The target is the toxin RelE.

Target sequence: MRVISVATLRDYWEANPPAEQPLKAWYDEAKAATWKSPQDIKNAYRNASFIANNRVVFNIKGNDYRLIVAVAYRVGIVYVKFIGTHAEYDQIDAATIEVD

Starting binder sequence: DNYDNLSELEQQKIESKILVAVLKYLYRKIKRPKIRAAIRRQIAIGQGYARDKDGYPLYKVKASEEEEIKILKKMQKEVGELEDELAKAGLIQ

Folding the sequences together gives this model.
Amino acid sequence: MRVISVATLRDYWEANPPAEQPLKAWYDEAKAATWKSPQDIKNAYRNASFIANNRVVFNIKGNDYRLIVAVAYRVGIVYVKFIGTHAEYDQIDAATIEVD
Amino acid sequence: DNYDNLSELEQQKIESKILVAVLKYLYRKIKRPKIRAAIRRQIAIGQGYARDKDGYPLYKVKASEEEEIKILKKMQKEVGELEDELAKAGLIQ
């Protein structure tokens, strides 16, 4: 998949060092993957949540972080919409949040 | 789950919205005029507009379901090619 953008992830883990290795691991897996449907993601990430607007919520480093992406399966794009702690995730609408 | 239950047209529309959002993000980051015109052109296509030579939207195109799917498939291919070109130029990662 093409991940738009690793810069969004990097900006987060530079401000939140415990997230660096878990997010790099996710990024490396996502970049190498060819997810053609939600089932391909579910096979790789059993605990991922599939929500409205073609969005997927990943649990990163157990329950420490939530990563929200929008997926265009036919083109192979993953667009990062949110990265934050579980507590921050509870304060946002996962279906509609946007990056700045 | 919901994606697999969508018709082909509905799938193409949802992914086109994601691509338009990506293109708008890139448009904020990239300042080269030729690249910006190419991005504007794809945004207009993804939103269902005809466009001028500089990629600005003109009017909403009326198309059959089959024509709309063909337009969106072509747009998705061209956006993929544009992003590959930008990555090679070091303008995106």

All the structures and binding outcomes described here are predicted by computation, and none has been measured.

## Round 1

Would Leu19Phe strengthen the binder's grip on the target?

Prediction: No, it weakens the grip greatly. Leu19, in the binder's first helix, only grazes target Ala72, Val75 and Ile77, and with phenylalanine no reliable bound arrangement emerges. The space may be too tight for an aromatic ring. The starting design remains the baseline, the best design so far.

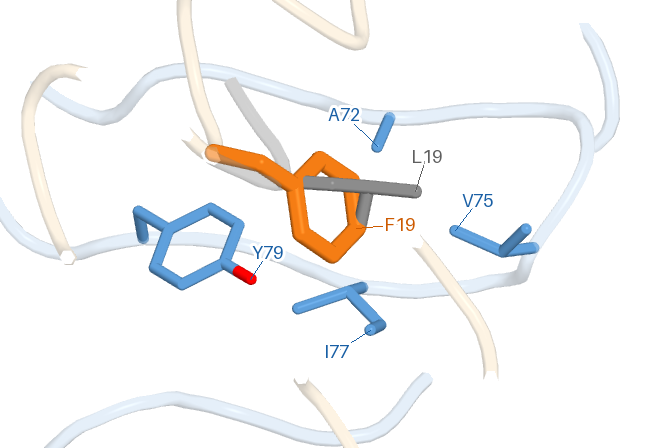
Leu19Phe near target Ala72, Val75 and Ile77, with the old side chain gray, the new one orange and target residues blue. These views use one predicted model apiece and draw its polar contacts as dashes; the description keeps to bonds found in a majority of the models.

## Round 2

Does Asp1Asn make this a better binder?

Prediction: Yes, it does. Asp1, in the binder's opening loop, has no lasting contact with the target, whereas asparagine rests against target Phe50. Binder Ile92 also gains contact with target Arg2. Removing the negative charge may make it easier to lie beside an aromatic ring. Asp1Asn joins the baseline.

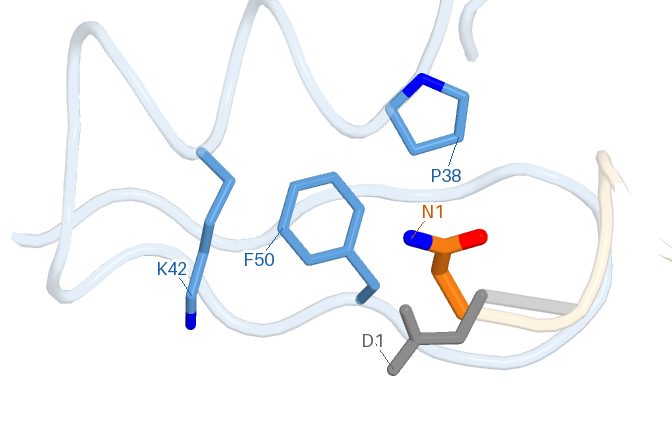
Asp1Asn with target Pro38, Lys42 and Phe50.

## Round 3

Where does the Ala21Leu variant land relative to the baseline?

Prediction: Far below it. Ala21, in the binder's first helix, sits against Tyr79 on a target strand. With leucine, the binder cannot be placed with confidence. Alanine's methyl group probably fits a gap too narrow for a larger side chain, and the edit is dropped.

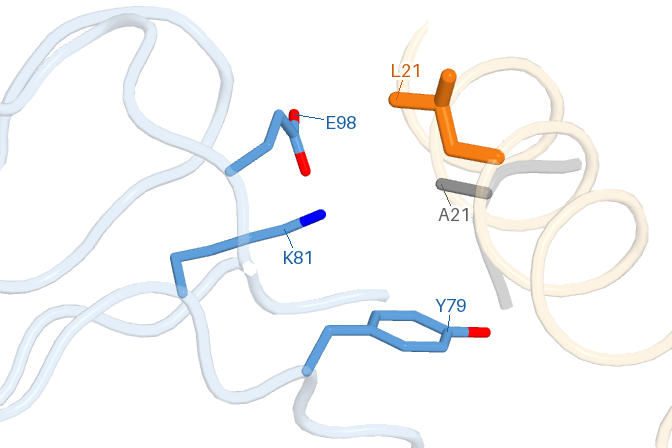
Ala21Leu with target Tyr79, Lys81 and Glu98.

## Round 4

Would Ile18Glu tighten the binder's hold on the target?

Prediction: No, it loosens the hold severely. Ile18, in the binder's first helix, lies on target strand residues Ala70 and Ala72, while the glutamate variant yields no dependable complex. Burying a charge against this nonpolar patch is likely costly, though the change of shape could matter too. Ile18 stays.

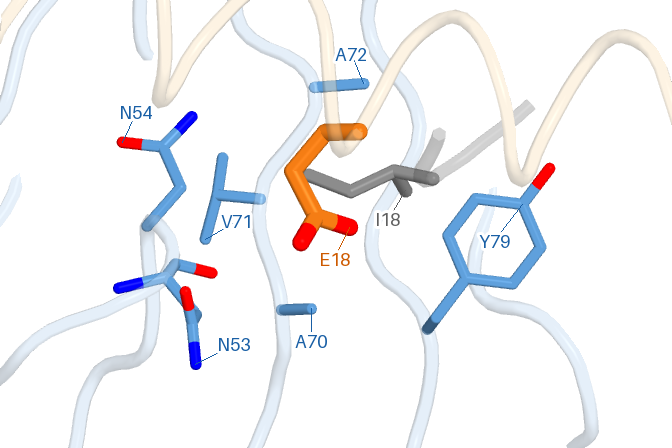
Ile18Glu with target Asn54, Ala70, Val71 and Ala72.

## Round 5

Does Ile14His improve the binder?

Prediction: No, it makes it worse. Ile14, in the binder's first helix, leans on target loop residues Asn53 and Asn54, and histidine keeps only Asn54. New contacts from binder Asn1 to target Ala52 and binder Ile18 to target Asn54 do not compensate. The flat, polar ring may cover this loop less well, and Ile14 is retained.

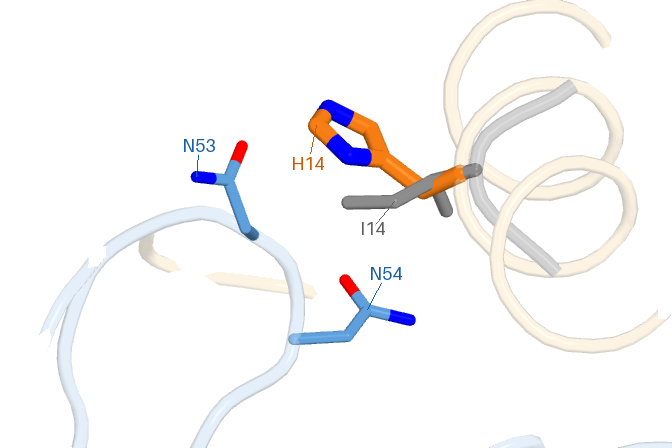
Ile14His with target Asn53 and Asn54.

## Round 6

Where does Gln93Met stand against the baseline?

Prediction: On par. Gln93, the binder's last residue, only brushes target Arg2, Val6, Arg10 and Tyr27. Methionine settles against Val6 and makes a backbone hydrogen bond with Arg2. Contacts at a chain end may be too mobile to add much, and the edit is not carried forward.

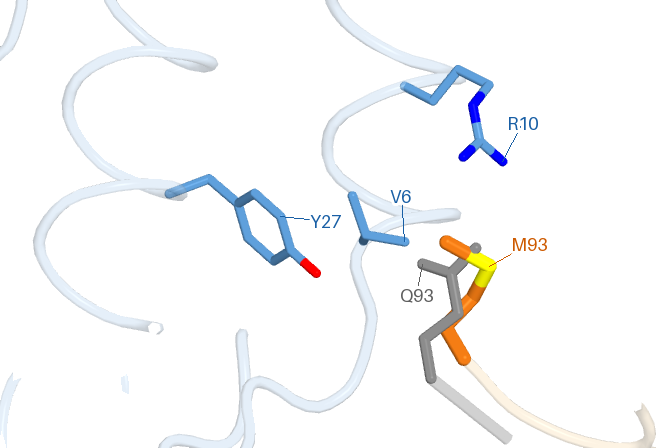
Gln93Met with target Val6, Arg10 and Tyr27.

## Round 7

Would Glu15Val strengthen how the binder grips the target?

Prediction: No, it weakens binding sharply. Glu15, in the binder's first helix, lies against target Ala72, Tyr73 and Arg74 and hydrogen-bonds to the backbone of Tyr73 and Arg74. Valine's short, nonpolar side chain cannot make those bonds, which may be why the variant has no convincing bound position. Glu15 stays.

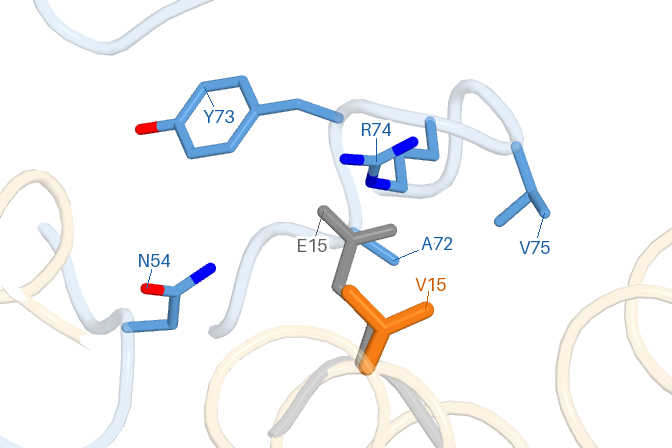
Glu15Val, laid onto the earlier design's pose, with target Ala72, Tyr73 and Arg74.

## Round 8

Does Ile18Leu make this a better binder?

Prediction: No, a far worse one. Binder Ile18 contacts target Ala70 and Ala72, but with leucine the placement of the binder becomes uncertain. The two side chains are equal in size and both nonpolar, so the fit seems to depend on where the chain branches. The baseline is unchanged.

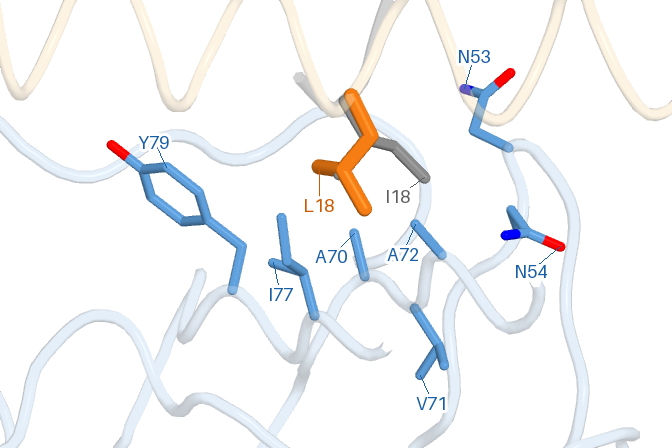
Ile18Leu with target Ala70, Ala72, Ile77 and Tyr79.

## Round 9

Where does the Gln12Leu variant land relative to the baseline?

Prediction: Far above it. At this position in the binder's first helix, glutamine and leucine both lie against target Arg74. Elsewhere, binder Glu8 gains a salt bridge to Arg74, binder Ile18 meets target Asn54, and binder Tyr25 meets target Tyr79, while binder Ile92 leaves target Arg2.

Leucine may better support the nonpolar stem of Arg74, positioning its charged tip for Glu8. Gln12Leu joins Asp1Asn in the baseline.

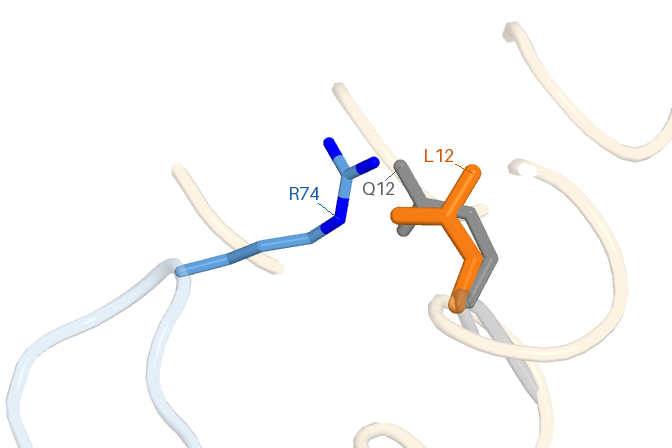
Gln12Leu with target Arg74.

## Round 10

Would Glu15Tyr give the binder a firmer grip?

Prediction: No, a much weaker one. Binder Glu15 hydrogen-bonds to the backbone of target Tyr73 and Arg74, and the tyrosine variant gives no trustworthy complex. Tyrosine has the reach that valine lacks, yet neither has a carboxylate, which suggests that this group is what suits the target loop. Glu15 is kept.

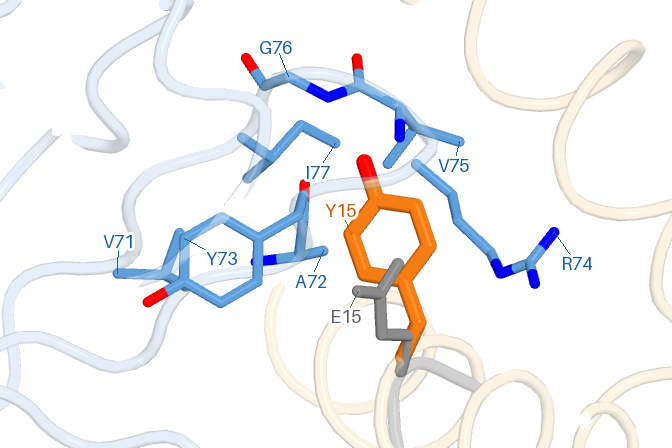
Glu15Tyr, laid onto the earlier design's pose, with target Ala72, Tyr73, Arg74 and Val75.

## Round 11

Does Asp84Lys improve the binder?

Prediction: No, it is about the same. Asp84, in the binder's third helix, forms a salt bridge with target Arg2. Lysine finds no stable partner on the target, and binder Gln76 loses contact with target Val75. The bridge apparently contributes little, perhaps because water competes for both charges. The baseline keeps Asp84.

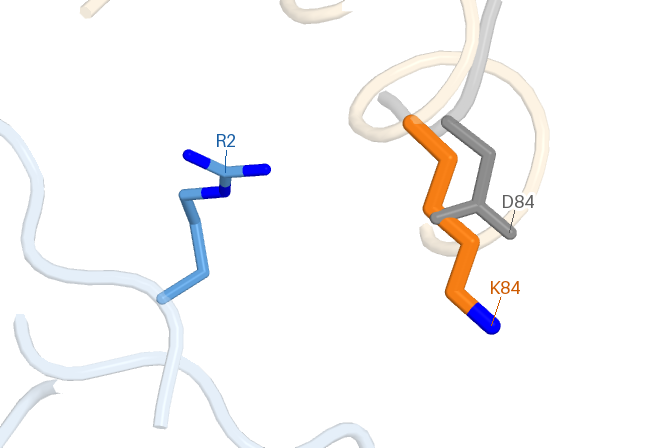
Asp84Lys with target Arg2.

## Round 12

Where does Tyr25His stand against the baseline?

Prediction: Roughly level with it. Tyr25, in the binder's first helix, touches target Ile4, Ser5 and Tyr79 and hydrogen-bonds to Ser5. Histidine keeps only Tyr79, while binder Asn1 picks up target Phe50. A smaller ring against Tyr79 may suffice, or the distant gain may offset the losses. Tyr25 stays.

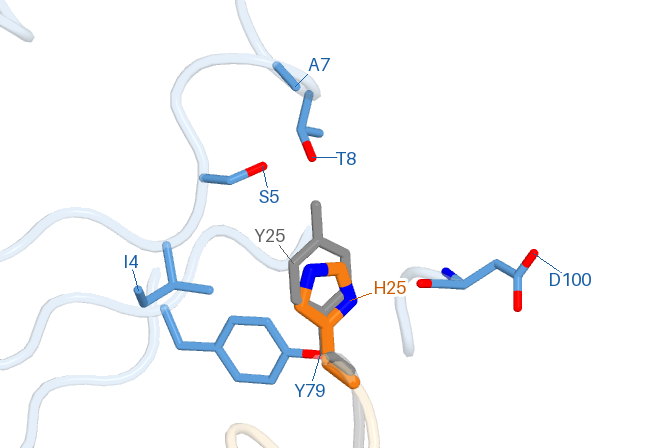
Tyr25His with target Ile4, Ser5 and Tyr79.

## Round 13

Would Gln76Trp strengthen the binder's hold on the target?

Prediction: No, it weakens the hold. In the binder's third helix, both Gln76 and its replacement contact target Arg74 and Val75, but the variant loses the contact between binder Ile18 and target Asn54. The bulky ring reaches no new partner and may nudge the first helix out of place. The edit is discarded.

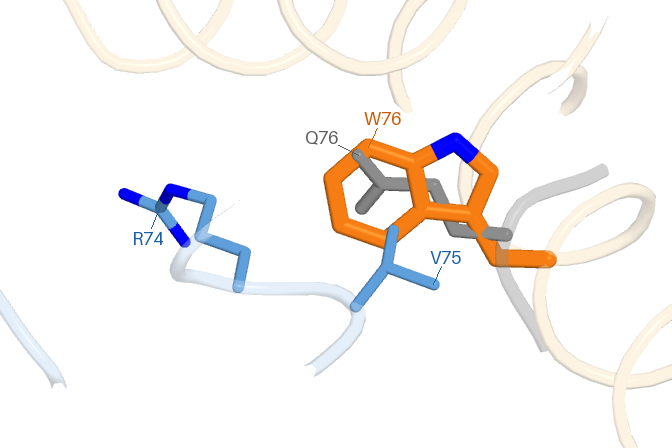
Gln76Trp with target Arg74 and Val75.

## Round 14

Does Leu19Tyr make this a better binder?

Prediction: No, a much worse one. Binder Leu19 now rests on target Val75, and with tyrosine no clear binding arrangement is found. Phenylalanine behaves the same way, so aromatic bulk is a likelier cause than tyrosine's hydroxyl group. Leu19 remains.

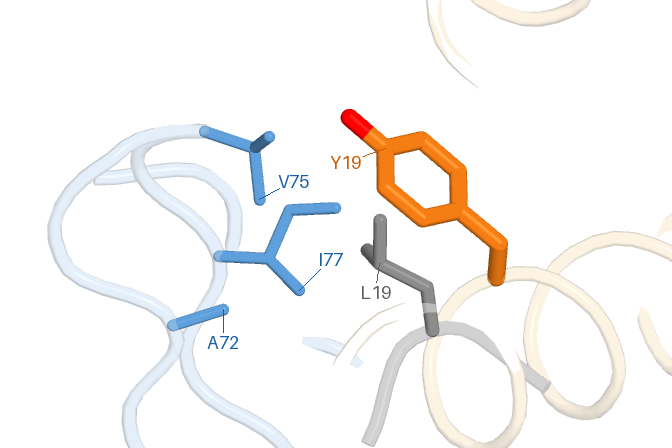
Leu19Tyr with target Ala72, Val75 and Ile77.

## Round 15

Where does the Arg28Thr variant land relative to the baseline?

Prediction: Below it. Arg28, in the binder's first helix, only skims target Val99 and Asp100, and threonine makes no persistent contact. Binder Ile18 also loses target Asn54, and binder Tyr25 loses target Tyr79. Threonine branches close to the backbone and suits helices poorly, so it may disturb how this helix sits. Arg28 is retained.

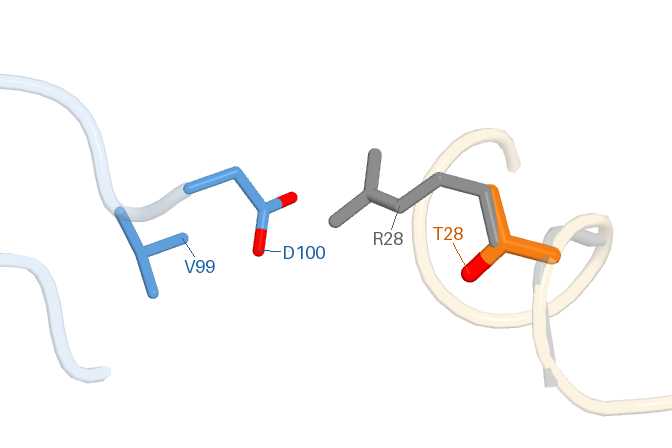
Arg28Thr with target Val99 and Asp100.

## Round 16

Would Glu83Leu strengthen how the binder grips the target?

Prediction: Yes, it strengthens binding. Glu83, in the binder's third helix, lies against target strand residues Arg2 and Ile77 and forms a salt bridge with Arg2. Leucine gives up the bridge but keeps both neighbors, and binder Glu15 gains a hydrogen bond to target Asn54.

A nonpolar side chain probably suits Ile77 and the stem of Arg2 well enough to outweigh the lost charge pairing. Glu83Leu enters the baseline.

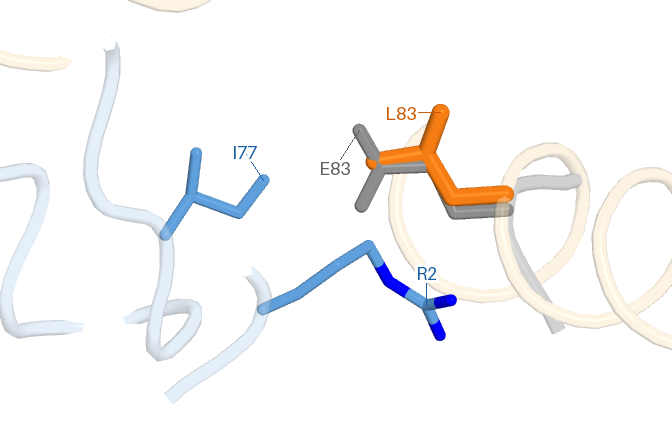
Glu83Leu with target Arg2 and Ile77.

## Round 17

Does Arg28Asp improve the binder?

Prediction: No, it is essentially no different. Binder Arg28 has only glancing contact with target Val99 and Asp100, and aspartate has none that lasts. The positive charge therefore seems dispensable. Aspartate also suits helices poorly, and its contacts do not explain why it is tolerated when threonine is not, though the baselines differ. Arg28 stays.

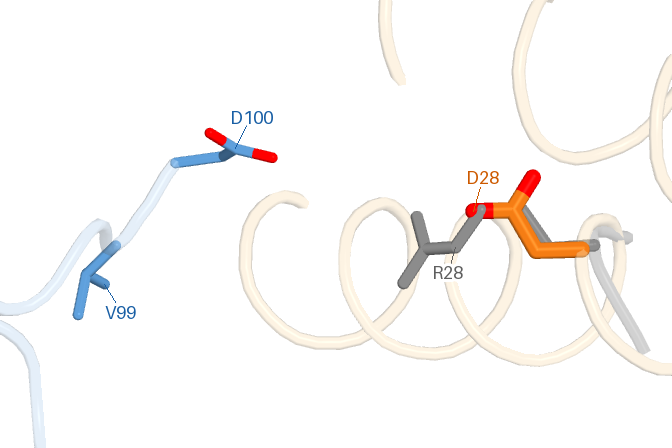
Arg28Asp with target Val99 and Asp100.

## Round 18

Where does Ile18Met stand against the baseline?

Prediction: Below it. Binder Ile18 now sits against target Asn54 and Ala70. Methionine spreads across target Ala70, Val71, Ala72, Ile77 and Tyr79 but leaves Asn54, and binder Glu15 loses its hydrogen bond to Asn54. A flexible chain may adapt better than leucine does without reproducing isoleucine's fit, despite touching more of the target. The edit is not kept.

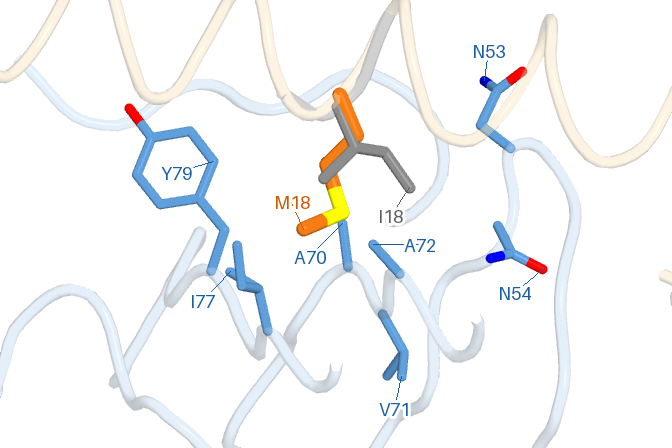
Ile18Met with target Asn54, Ala70, Val71, Ala72, Ile77 and Tyr79.

## The best design

The best design in the series carries Asp1Asn, Gln12Leu and Glu83Leu. It is predicted to bind far better than the starting design, and its interface is modelled with confidence.

Final binder sequence: NNYDNLSELEQLKIESKILVAVLKYLYRKIKRPKIRAAIRRQIAIGQGYARDKDGYPLYKVKASEEEEIKILKKMQKEVGELLDELAKAGLIQ

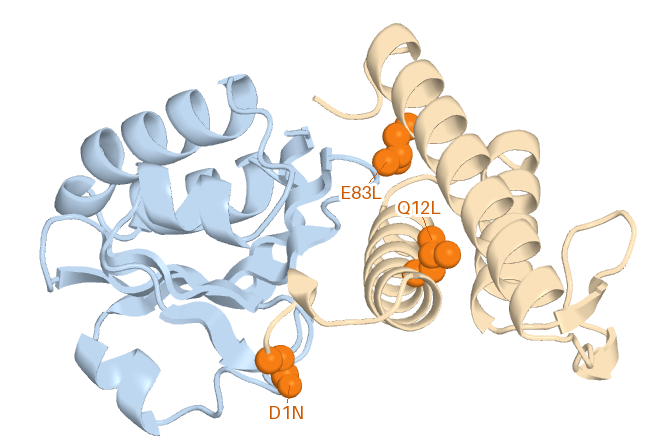
The whole final complex, with the target pale blue, the binder pale orange and the side chains that differ from the start as orange spheres.

## What this target wants from a binder

The predictions favor a closely fitted first helix lying across the target's strands and the loops around Asn54 and Arg74. On the binder, that means glutamate at position 15 to hydrogen-bond to the target backbone, isoleucine at 14 and 18, leucine at 19, and a small alanine at 21 facing target Tyr79.

Around this core, they favor leucine at binder positions 12 and 83, beside target Arg74 and Arg2, a reminder that arginine offers a nonpolar surface as well as a charge. Asparagine is preferred over aspartate at binder position 1. Binder positions 25, 84 and 93 tolerate the one replacement tried at each, while position 28 gives mixed results.

The predictions argue against aromatic rings at binder position 19, added bulk at 21 or 76, histidine at 14, threonine at 28 and loss of the carboxylate at 15. At position 18, even similar nonpolar side chains are expected to weaken binding, so matching the target's shape appears to matter more than touching more of its residues.